# Side-chain changes in a nanobody against a sulfurtransferase

The binder covered a surface of a sulfurtransferase from an Actinomycetes bacterium where helices bearing aromatic and charged side chains meet neighboring loops. None of these nanobodies was made or assayed, so all structures and effects on binding are computed predictions.

Target sequence: MTGEELAGRIEQGTVTVLDVRSRDEFSGEAGYPCDPRQGHIPGAAHLEWSDLYAGEGRPHAAGTIRRLLAERGIDAERPIVAYCHSGQRSEFAVVALRSAGLEAENYEGSWHEWSRRDES

Starting nanobody: QVQLQESGGGLVQAGGSLRLTCALSERSLKIFAMGWFRQPPGKEREFVASLIWVLGRTHYTDSVKGRFTISRDNAENTLYLQMNSLKTEDTAVYYCAAREGEGVYEEEYYDYWGQGTQVTVSS

Computed backbone of the complex, before any changes:
Amino acid sequence: MTGEELAGRIEQGTVTVLDVRSRDEFSGEAGYPCDPRQGHIPGAAHLEWSDLYAGEGRPHAAGTIRRLLAERGIDAERPIVAYCHSGQRSEFAVVALRSAGLEAENYEGSWHEWSRRDES
Amino acid sequence: QVQLQESGGGLVQAGGSLRLTCALSERSLKIFAMGWFRQPPGKEREFVASLIWVLGRTHYTDSVKGRFTISRDNAENTLYLQMNSLKTEDTAVYYCAAREGEGVYEEEYYDYWGQGTQVTVSS
């Protein structure tokens, strides 16, 4: 999925955007120095990718994943588009979300690409 | 606080083997990947190998493929670098590193570093 495609879906309200970075990256208090801006995609929900895993390489059970999303008010009835800094952490988040039967995609460009877009 | 300590360096003849060990002081659930870098004499530090801690996915620089193997022991909080068929060009200080973020080859994206262990390969 490209950044332009994601921006269009956000405008149309057809996806749930999920930032799976650290809390400090999401708030803009931390981030990669190479990026021109820090923060998160407007409207993104937050759930750190490691919270989706019960152990190394083992996603939580489907019920647990769905409960974690519900507790945070994350709308799982729409397709979830997960992102991180450059798509590596969010790849594993998508694996876990799909294991719970959810429709999920990786925004591979992530914050690295998004933060370089023209400001809108 | 995560601290890394390398061991297993030393003097070895060309064609020989060494196994480097990197002990972590504590396991952080947020460490995403670990890796090995090396600094040859008079040269800049360069990438050798990395392991994505959660899934065991590995990357190697071309010059070590087929000779070096990165691996881990989760029970011991330990990263290994098995170095086989060593060449004099492998002489360097070897550093263990760990990252909570993303990146593979770029040392500036690694958050924690060991102090290094010397590997010397004689002909």

Numbering runs sequentially along each chain, without an antibody numbering scheme. At the start, the binder's CDR1 and CDR2 lay against the target's Trp49 and Phe92, with salt bridges to nearby glutamates. CDR3 reached the target's Tyr32 and the stretch from Cys84 to Arg89, where a loop enters a helix. Each trial was made on the running best and compared with it.

## Glu102 to Asp

Shortening Glu102 to Asp in CDR3 was predicted to improve binding. The glutamate had hydrogen-bonded to the target's backbone from His85 to Arg89 and to the Ser86 side chain, and formed a salt bridge with Arg89. Aspartate kept most of this, giving up the Gln88 backbone bond and packing on Cys84 and Ser86, while binder Phe32 lost contact with target Trp49. Backbone amides at the start of a helix suit a carboxylate, and the shorter side chain may have held it there with less freedom to lose. This became the running best.

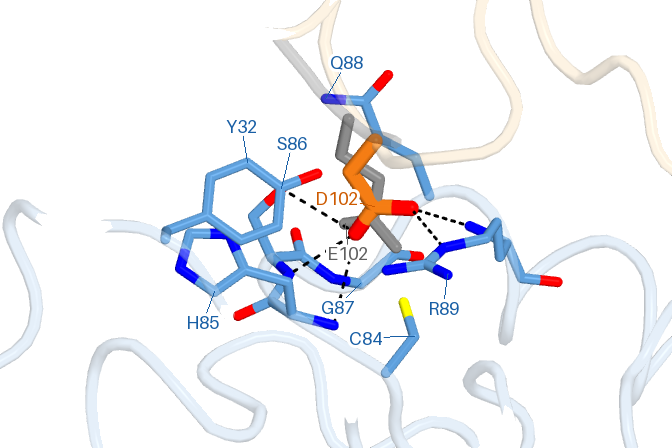
Glu102 to Asp beside target Tyr32 and Cys84 to Arg89, with the old side chain gray, the new one orange and target residues blue. In every panel, a dashed line is a polar contact in that particular model; the discussion ignores those that don't recur across predictions.

## Glu106 to Asp

With Glu106 changed to Asp, also in CDR3, computed binding went down. The glutamate had no stable contact with the target, and the variant could not be placed reliably, so contacts did not explain the loss.

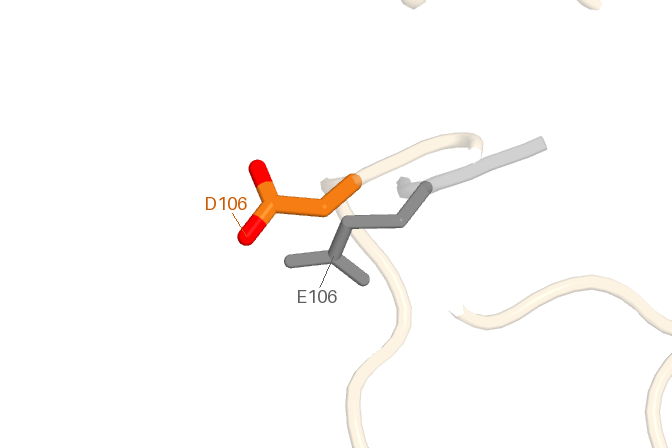
Glu106 to Asp, with no target residue near enough to be drawn.

## Tyr109 to Asn

The predicted effect of changing CDR3 Tyr109 to Asn was negative. The ring had rested on the target's Tyr32 and Pro33, whereas asparagine made no lasting contact, probably being too short and polar to cover that patch. Binder Arg99 gained a hydrogen bond to target Tyr32 and binder Phe32 regained target Trp49, evidently without making up the difference.

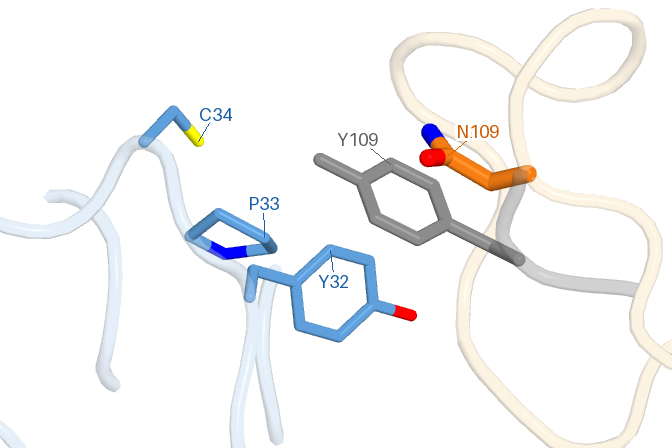
Tyr109 to Asn beside target Tyr32, Pro33 and Cys34.

## Phe32 to Asp

Changing Phe32 to Asp in CDR1 made predicted affinity much lower. The phenyl ring had packed against the target's Gln88, Arg89 and Phe92. No dependable model of the variant complex emerged, but a small charged group was presumably a poor substitute for a ring lying against aromatic and aliphatic carbon, even with an arginine nearby.

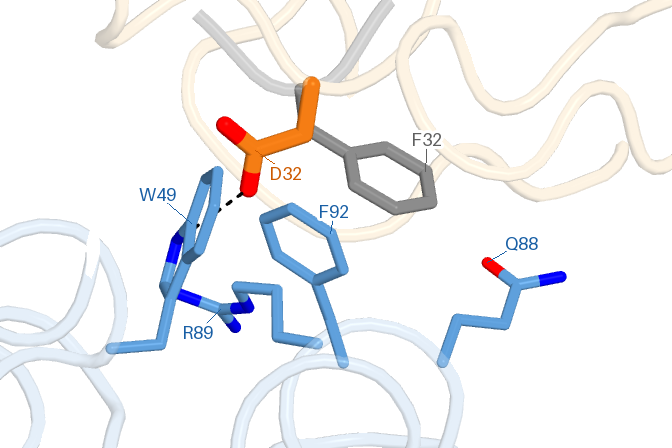
Phe32 to Asp among target Trp49, Gln88, Arg89 and Phe92.

## Val54 to Pro and Arg99 to Leu

Val54 to Pro in CDR2, together with Arg99 to Leu in CDR3, was strongly favored by the calculation. Valine had touched only the target's Phe92, while proline packed against Trp49, Tyr53 and Phe92. Arg99 had grazed target Tyr32, and leucine made no persistent contact.

Binder Phe32 regained target Trp49, and binder Arg57 engaged target Glu91 and Phe92. Binder Arg27, Leu29 and Tyr109 lost contacts with target Glu56, Gly55 and Pro33, respectively. Proline stacks well on aromatic rings and stiffens loops, which offered a plausible explanation, but neither change was tried alone. Both were carried forward.

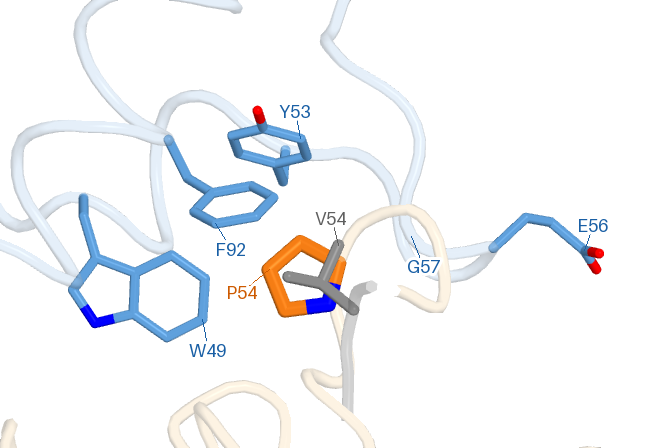
Val54 to Pro beside target Trp49, Tyr53, Glu56, Gly57 and Phe92.

## Asp102 to Trp

Computed binding fell sharply when Asp102 was changed to Trp. The aspartate had been hydrogen-bonded into the target's loop around Ser86 and paired with Arg89. The variant's position on the target was uncertain, but a bulky, uncharged indole probably could neither fit this site nor satisfy its hydrogen-bond donors.

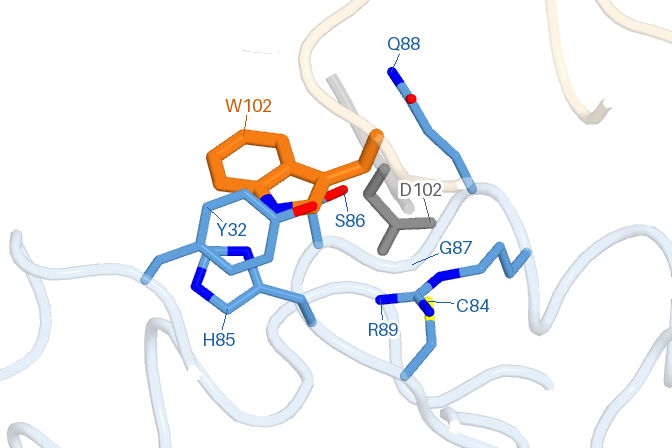
Asp102 to Trp beside target Tyr32 and Cys84 to Arg89.

## Arg57 to Lys

Arg57 to Lys in CDR2 was predicted to impair binding. Arginine had formed a salt bridge with the target's Glu91 and packed on Phe92, whereas lysine only brushed Glu91. Positive charge alone thus seemed insufficient: the longer arginine, with its flat guanidinium group, could apparently serve both the carboxylate and the ring.

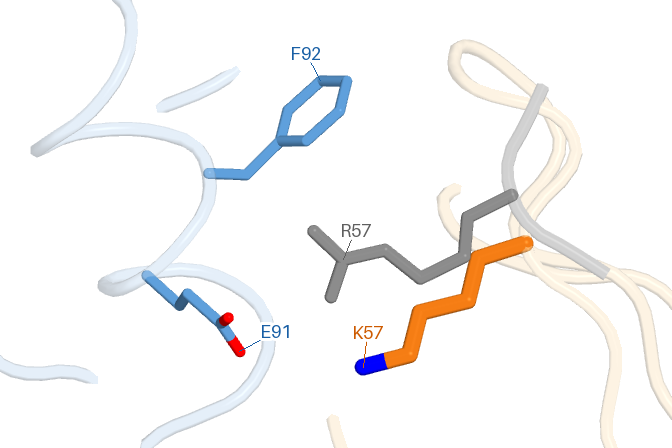
Arg57 to Lys beside target Glu91 and Phe92.

## Asp102 to Asn

Changing Asp102 to Asn had a large negative predicted effect. The variant had no well-defined binding pose to compare with the aspartate's hydrogen bonds and salt bridge. Since asparagine is almost the same size, the result pointed to a need for the carboxylate itself. An amide loses the charge that complements target Arg89 and presents a hydrogen-bond donor to a loop already rich in donors.

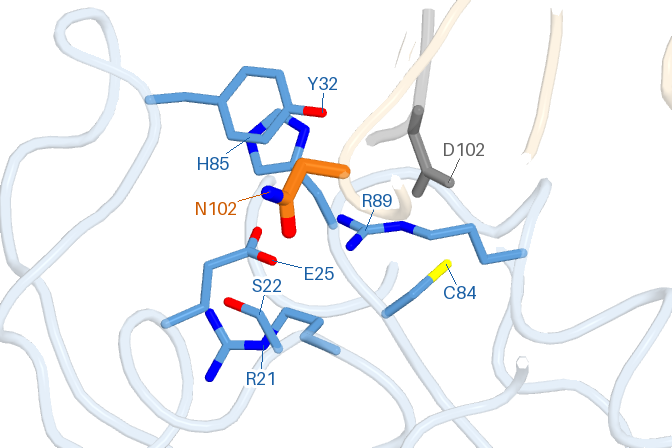
Asp102 to Asn, with the variant laid onto the earlier design's pose, near target Arg21, Ser22, Glu25, Tyr32, Cys84, His85 and Arg89.

## Ile31 to Lys and Arg57 to Lys

Ile31 to Lys in CDR1, combined with Arg57 to Lys, was strongly disfavored by the calculation. Ile31 had lightly touched the target's Trp49, and its replacement made no stable contact. Lys57 again lost the salt bridge to target Glu91 and the packing on Phe92. The pair fared worse than Lys57 alone, suggesting an added cost from Lys31, although so light a contact hardly explained it.

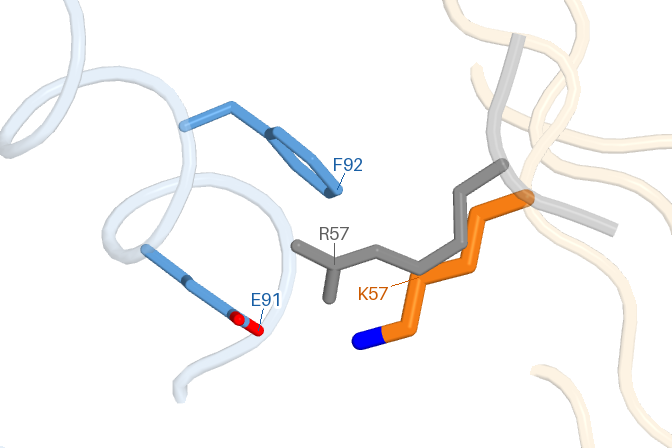
Arg57 to Lys, from the paired change, beside target Glu91 and Phe92.

## Leu55 to Trp

Predicted affinity was far lower after Leu55 in CDR2 was changed to Trp. Leucine had packed on the target's Tyr53 and Phe92 and made a backbone hydrogen bond with target Gly57. Tryptophan touched Gly57 and Phe92 but lost Tyr53 and that bond, perhaps because its bulk displaced the loop. New polar contacts, from binder Arg72 and Asn74 to target Glu56 and from binder Asp102 to target Gln88, did not compensate.

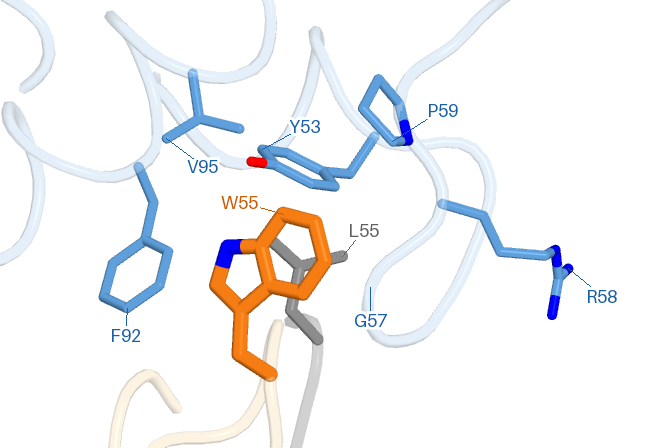
Leu55 to Trp among target Tyr53, Gly57, Arg58, Pro59, Phe92 and Val95.

## Arg57 to Trp

Arg57 to Trp was predicted to impair binding severely. The indole still packed on the target's Phe92 but could not form the salt bridge with Glu91. Binder Pro54 lost target Tyr53, Asp102 traded a hydrogen bond with target Ser86 for one to the Gln88 backbone, and Tyr109 gained target His85. Taken with the lysine result, this suggested that the position needed both charge and packing.

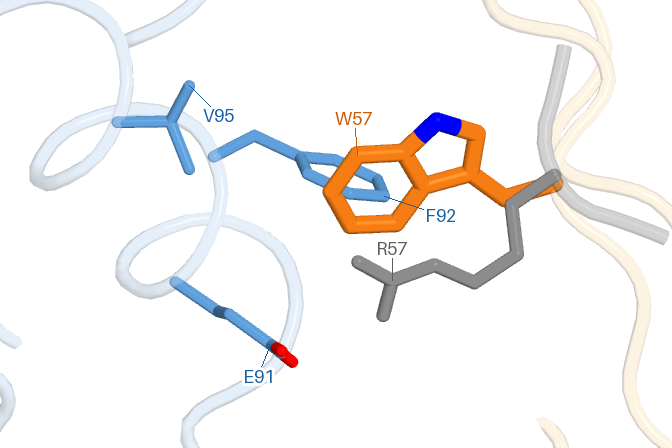
Arg57 to Trp beside target Glu91, Phe92 and Val95.

## Pro54 to Leu and Asp102 to Glu

When Pro54 was changed to Leu and Asp102 back to Glu, computed binding went down. Leucine kept the proline's aromatic partners and added target Gly57. Glutamate kept the salt bridge to target Arg89 but exchanged backbone bonds with Gly87 and Arg89 for one with Gln88. Binder Gly103 and Val104 lost their backbone bonds to target Gln88, and binder Arg57 left target Phe92, while Arg27 regained target Glu56. The longer acid may have shifted CDR3, in keeping with the first trial, but the leucine's share was not isolated.

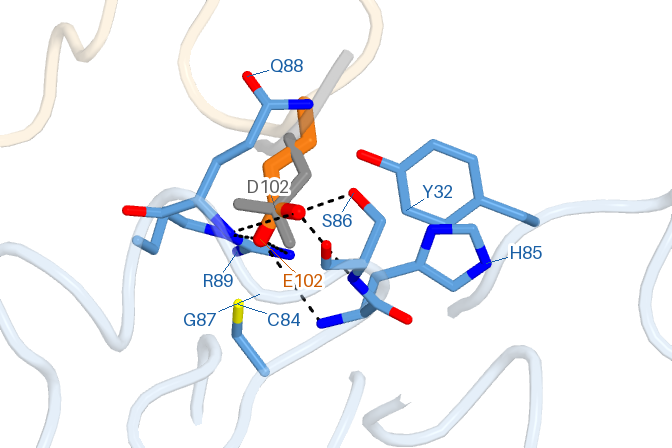
Asp102 to Glu beside target Tyr32 and Cys84 to Arg89.

## Tyr109 to Lys

For Tyr109 to Lys, predicted affinity was higher. Both side chains packed on the target's Tyr32, so the contacts did not account for the gain. Unlike asparagine, lysine has a long aliphatic stem that can lie along a ring, and its charge may also have suited the aromatic face or the binder's acidic CDR3. This design became the running best.

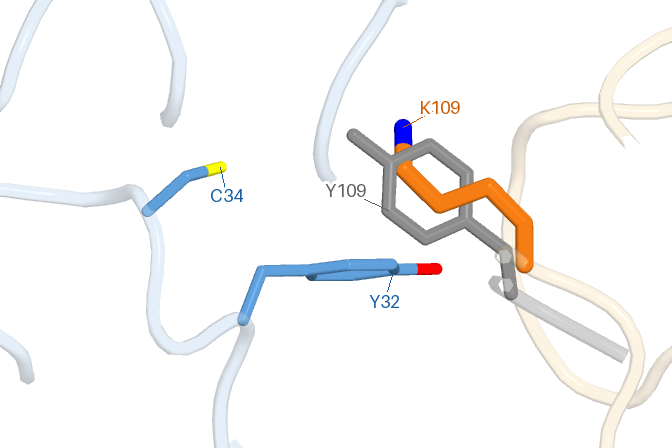
Tyr109 to Lys beside target Tyr32 and Cys34.

## Leu55 to Val and Gly103 to Arg

The predicted effect of Leu55 to Val, together with Gly103 to Arg in CDR3, was strongly negative. Leucine had reached the target's Tyr53, Phe92 and Val95 and bonded to the Gly57 backbone, whereas valine retained only Phe92. Binder Pro54 took over the backbone bond but lost target Tyr53 and Phe92, and binder Arg57 also lost Phe92. Arg103 kept the glycine's backbone bond to target Gln88 and added one to Ser86. Poorer CDR2 packing was a likely cause, though either change could have contributed.

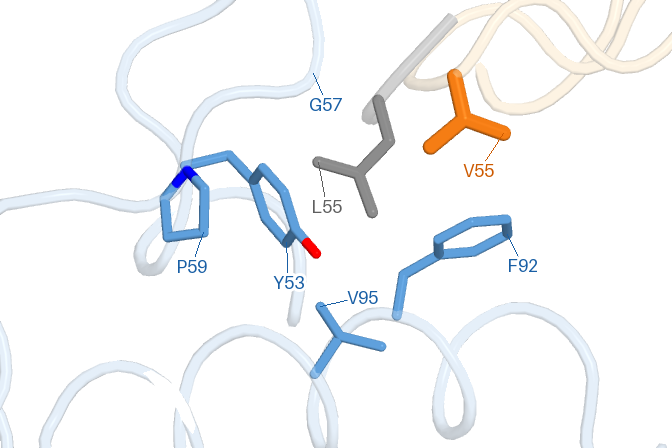
Leu55 to Val among target Tyr53, Gly57, Pro59, Phe92 and Val95.

## Leu29 to Phe

Leu29 to Phe in CDR1 sent computed binding steeply down. Leucine had no steady partner on the target, and phenylalanine only skimmed Trp49, Ser50 and Gly55. The backbone bond to target Gly57 passed from binder Leu55 to Pro54, which lost target Phe92, and binder Val104 stopped packing on target Gln88. The larger ring seemed to unsettle neighboring loops while adding little itself.

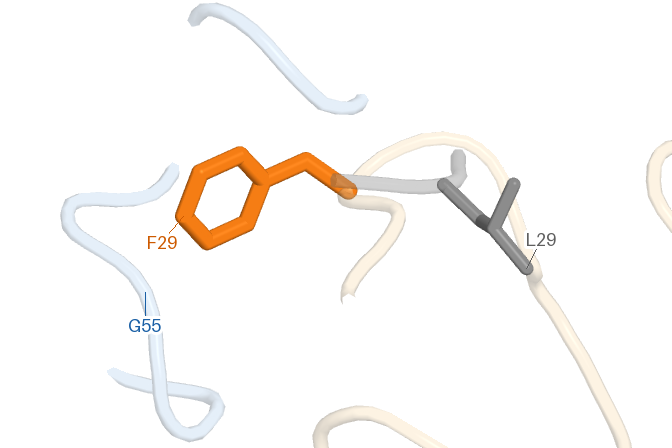
Leu29 to Phe near target Gly55, with the old binder laid onto the new pose.

## Leu29 to Phe and Tyr105 to Glu

Leu29 to Phe, paired with Tyr105 to Glu in CDR3, was disfavored by the calculation. Phenylalanine now packed on the target's Gly55, but binder Leu55 again lost its backbone bond to target Gly57. The penalty was milder than with Phe29 alone, so Glu105 may have offset part of it. Contacts did not show how, since neither residue at position 105 engaged the target steadily.

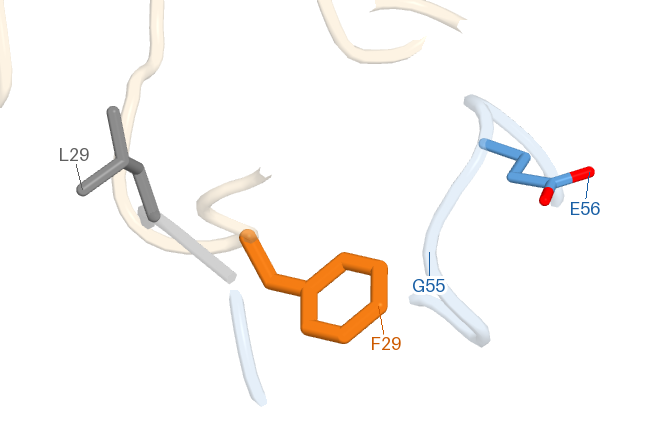
Leu29 to Phe, from the paired change, near target Gly55 and Glu56, with the old binder laid onto the new pose.

## The resulting design and its target

The best design overall carried Val54 to Pro, Arg99 to Leu, Glu102 to Asp and Tyr109 to Lys. Its predicted affinity was much higher than that of the starting nanobody, and its interface was modelled with confidence.

Final nanobody: QVQLQESGGGLVQAGGSLRLTCALSERSLKIFAMGWFRQPPGKEREFVASLIWPLGRTHYTDSVKGRFTISRDNAENTLYLQMNSLKTEDTAVYYCAALEGDGVYEEEKYDYWGQGTQVTVSS

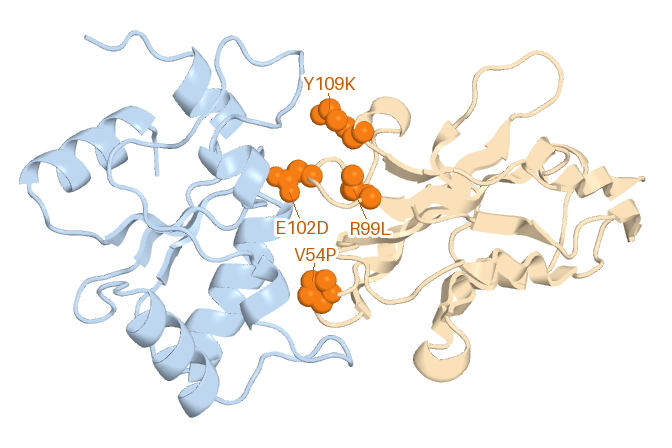
The whole final complex, with the target pale blue, the binder pale orange and side chains differing from the start shown as orange spheres.

The predictions favored a carboxylate at binder position 102, preferably aspartate, facing the target's His85 to Arg89, with the backbone of Gly103 and Val104 bonded to target Gln88. Over the target's aromatic patch of Trp49, Tyr53 and Phe92, they favored close nonpolar packing from binder Phe32, Pro54 and Leu55, although proline was only introduced alongside Leu99. Arginine was preferred at binder position 57 to engage target Glu91 and Phe92, and a long side chain at 109, lysine above tyrosine, to cover target Tyr32. Binder Lys30, Ile52 and Trp53 also contacted the target but were never varied.

The calculations argued against neutral residues at binder position 102, aspartate at 32 or 106, asparagine at 109, lysine or tryptophan at 57, and added bulk at 29 or 55. They generally disfavored changes that cost the backbone bond between binder Leu55 and target Gly57, even when new contacts appeared elsewhere.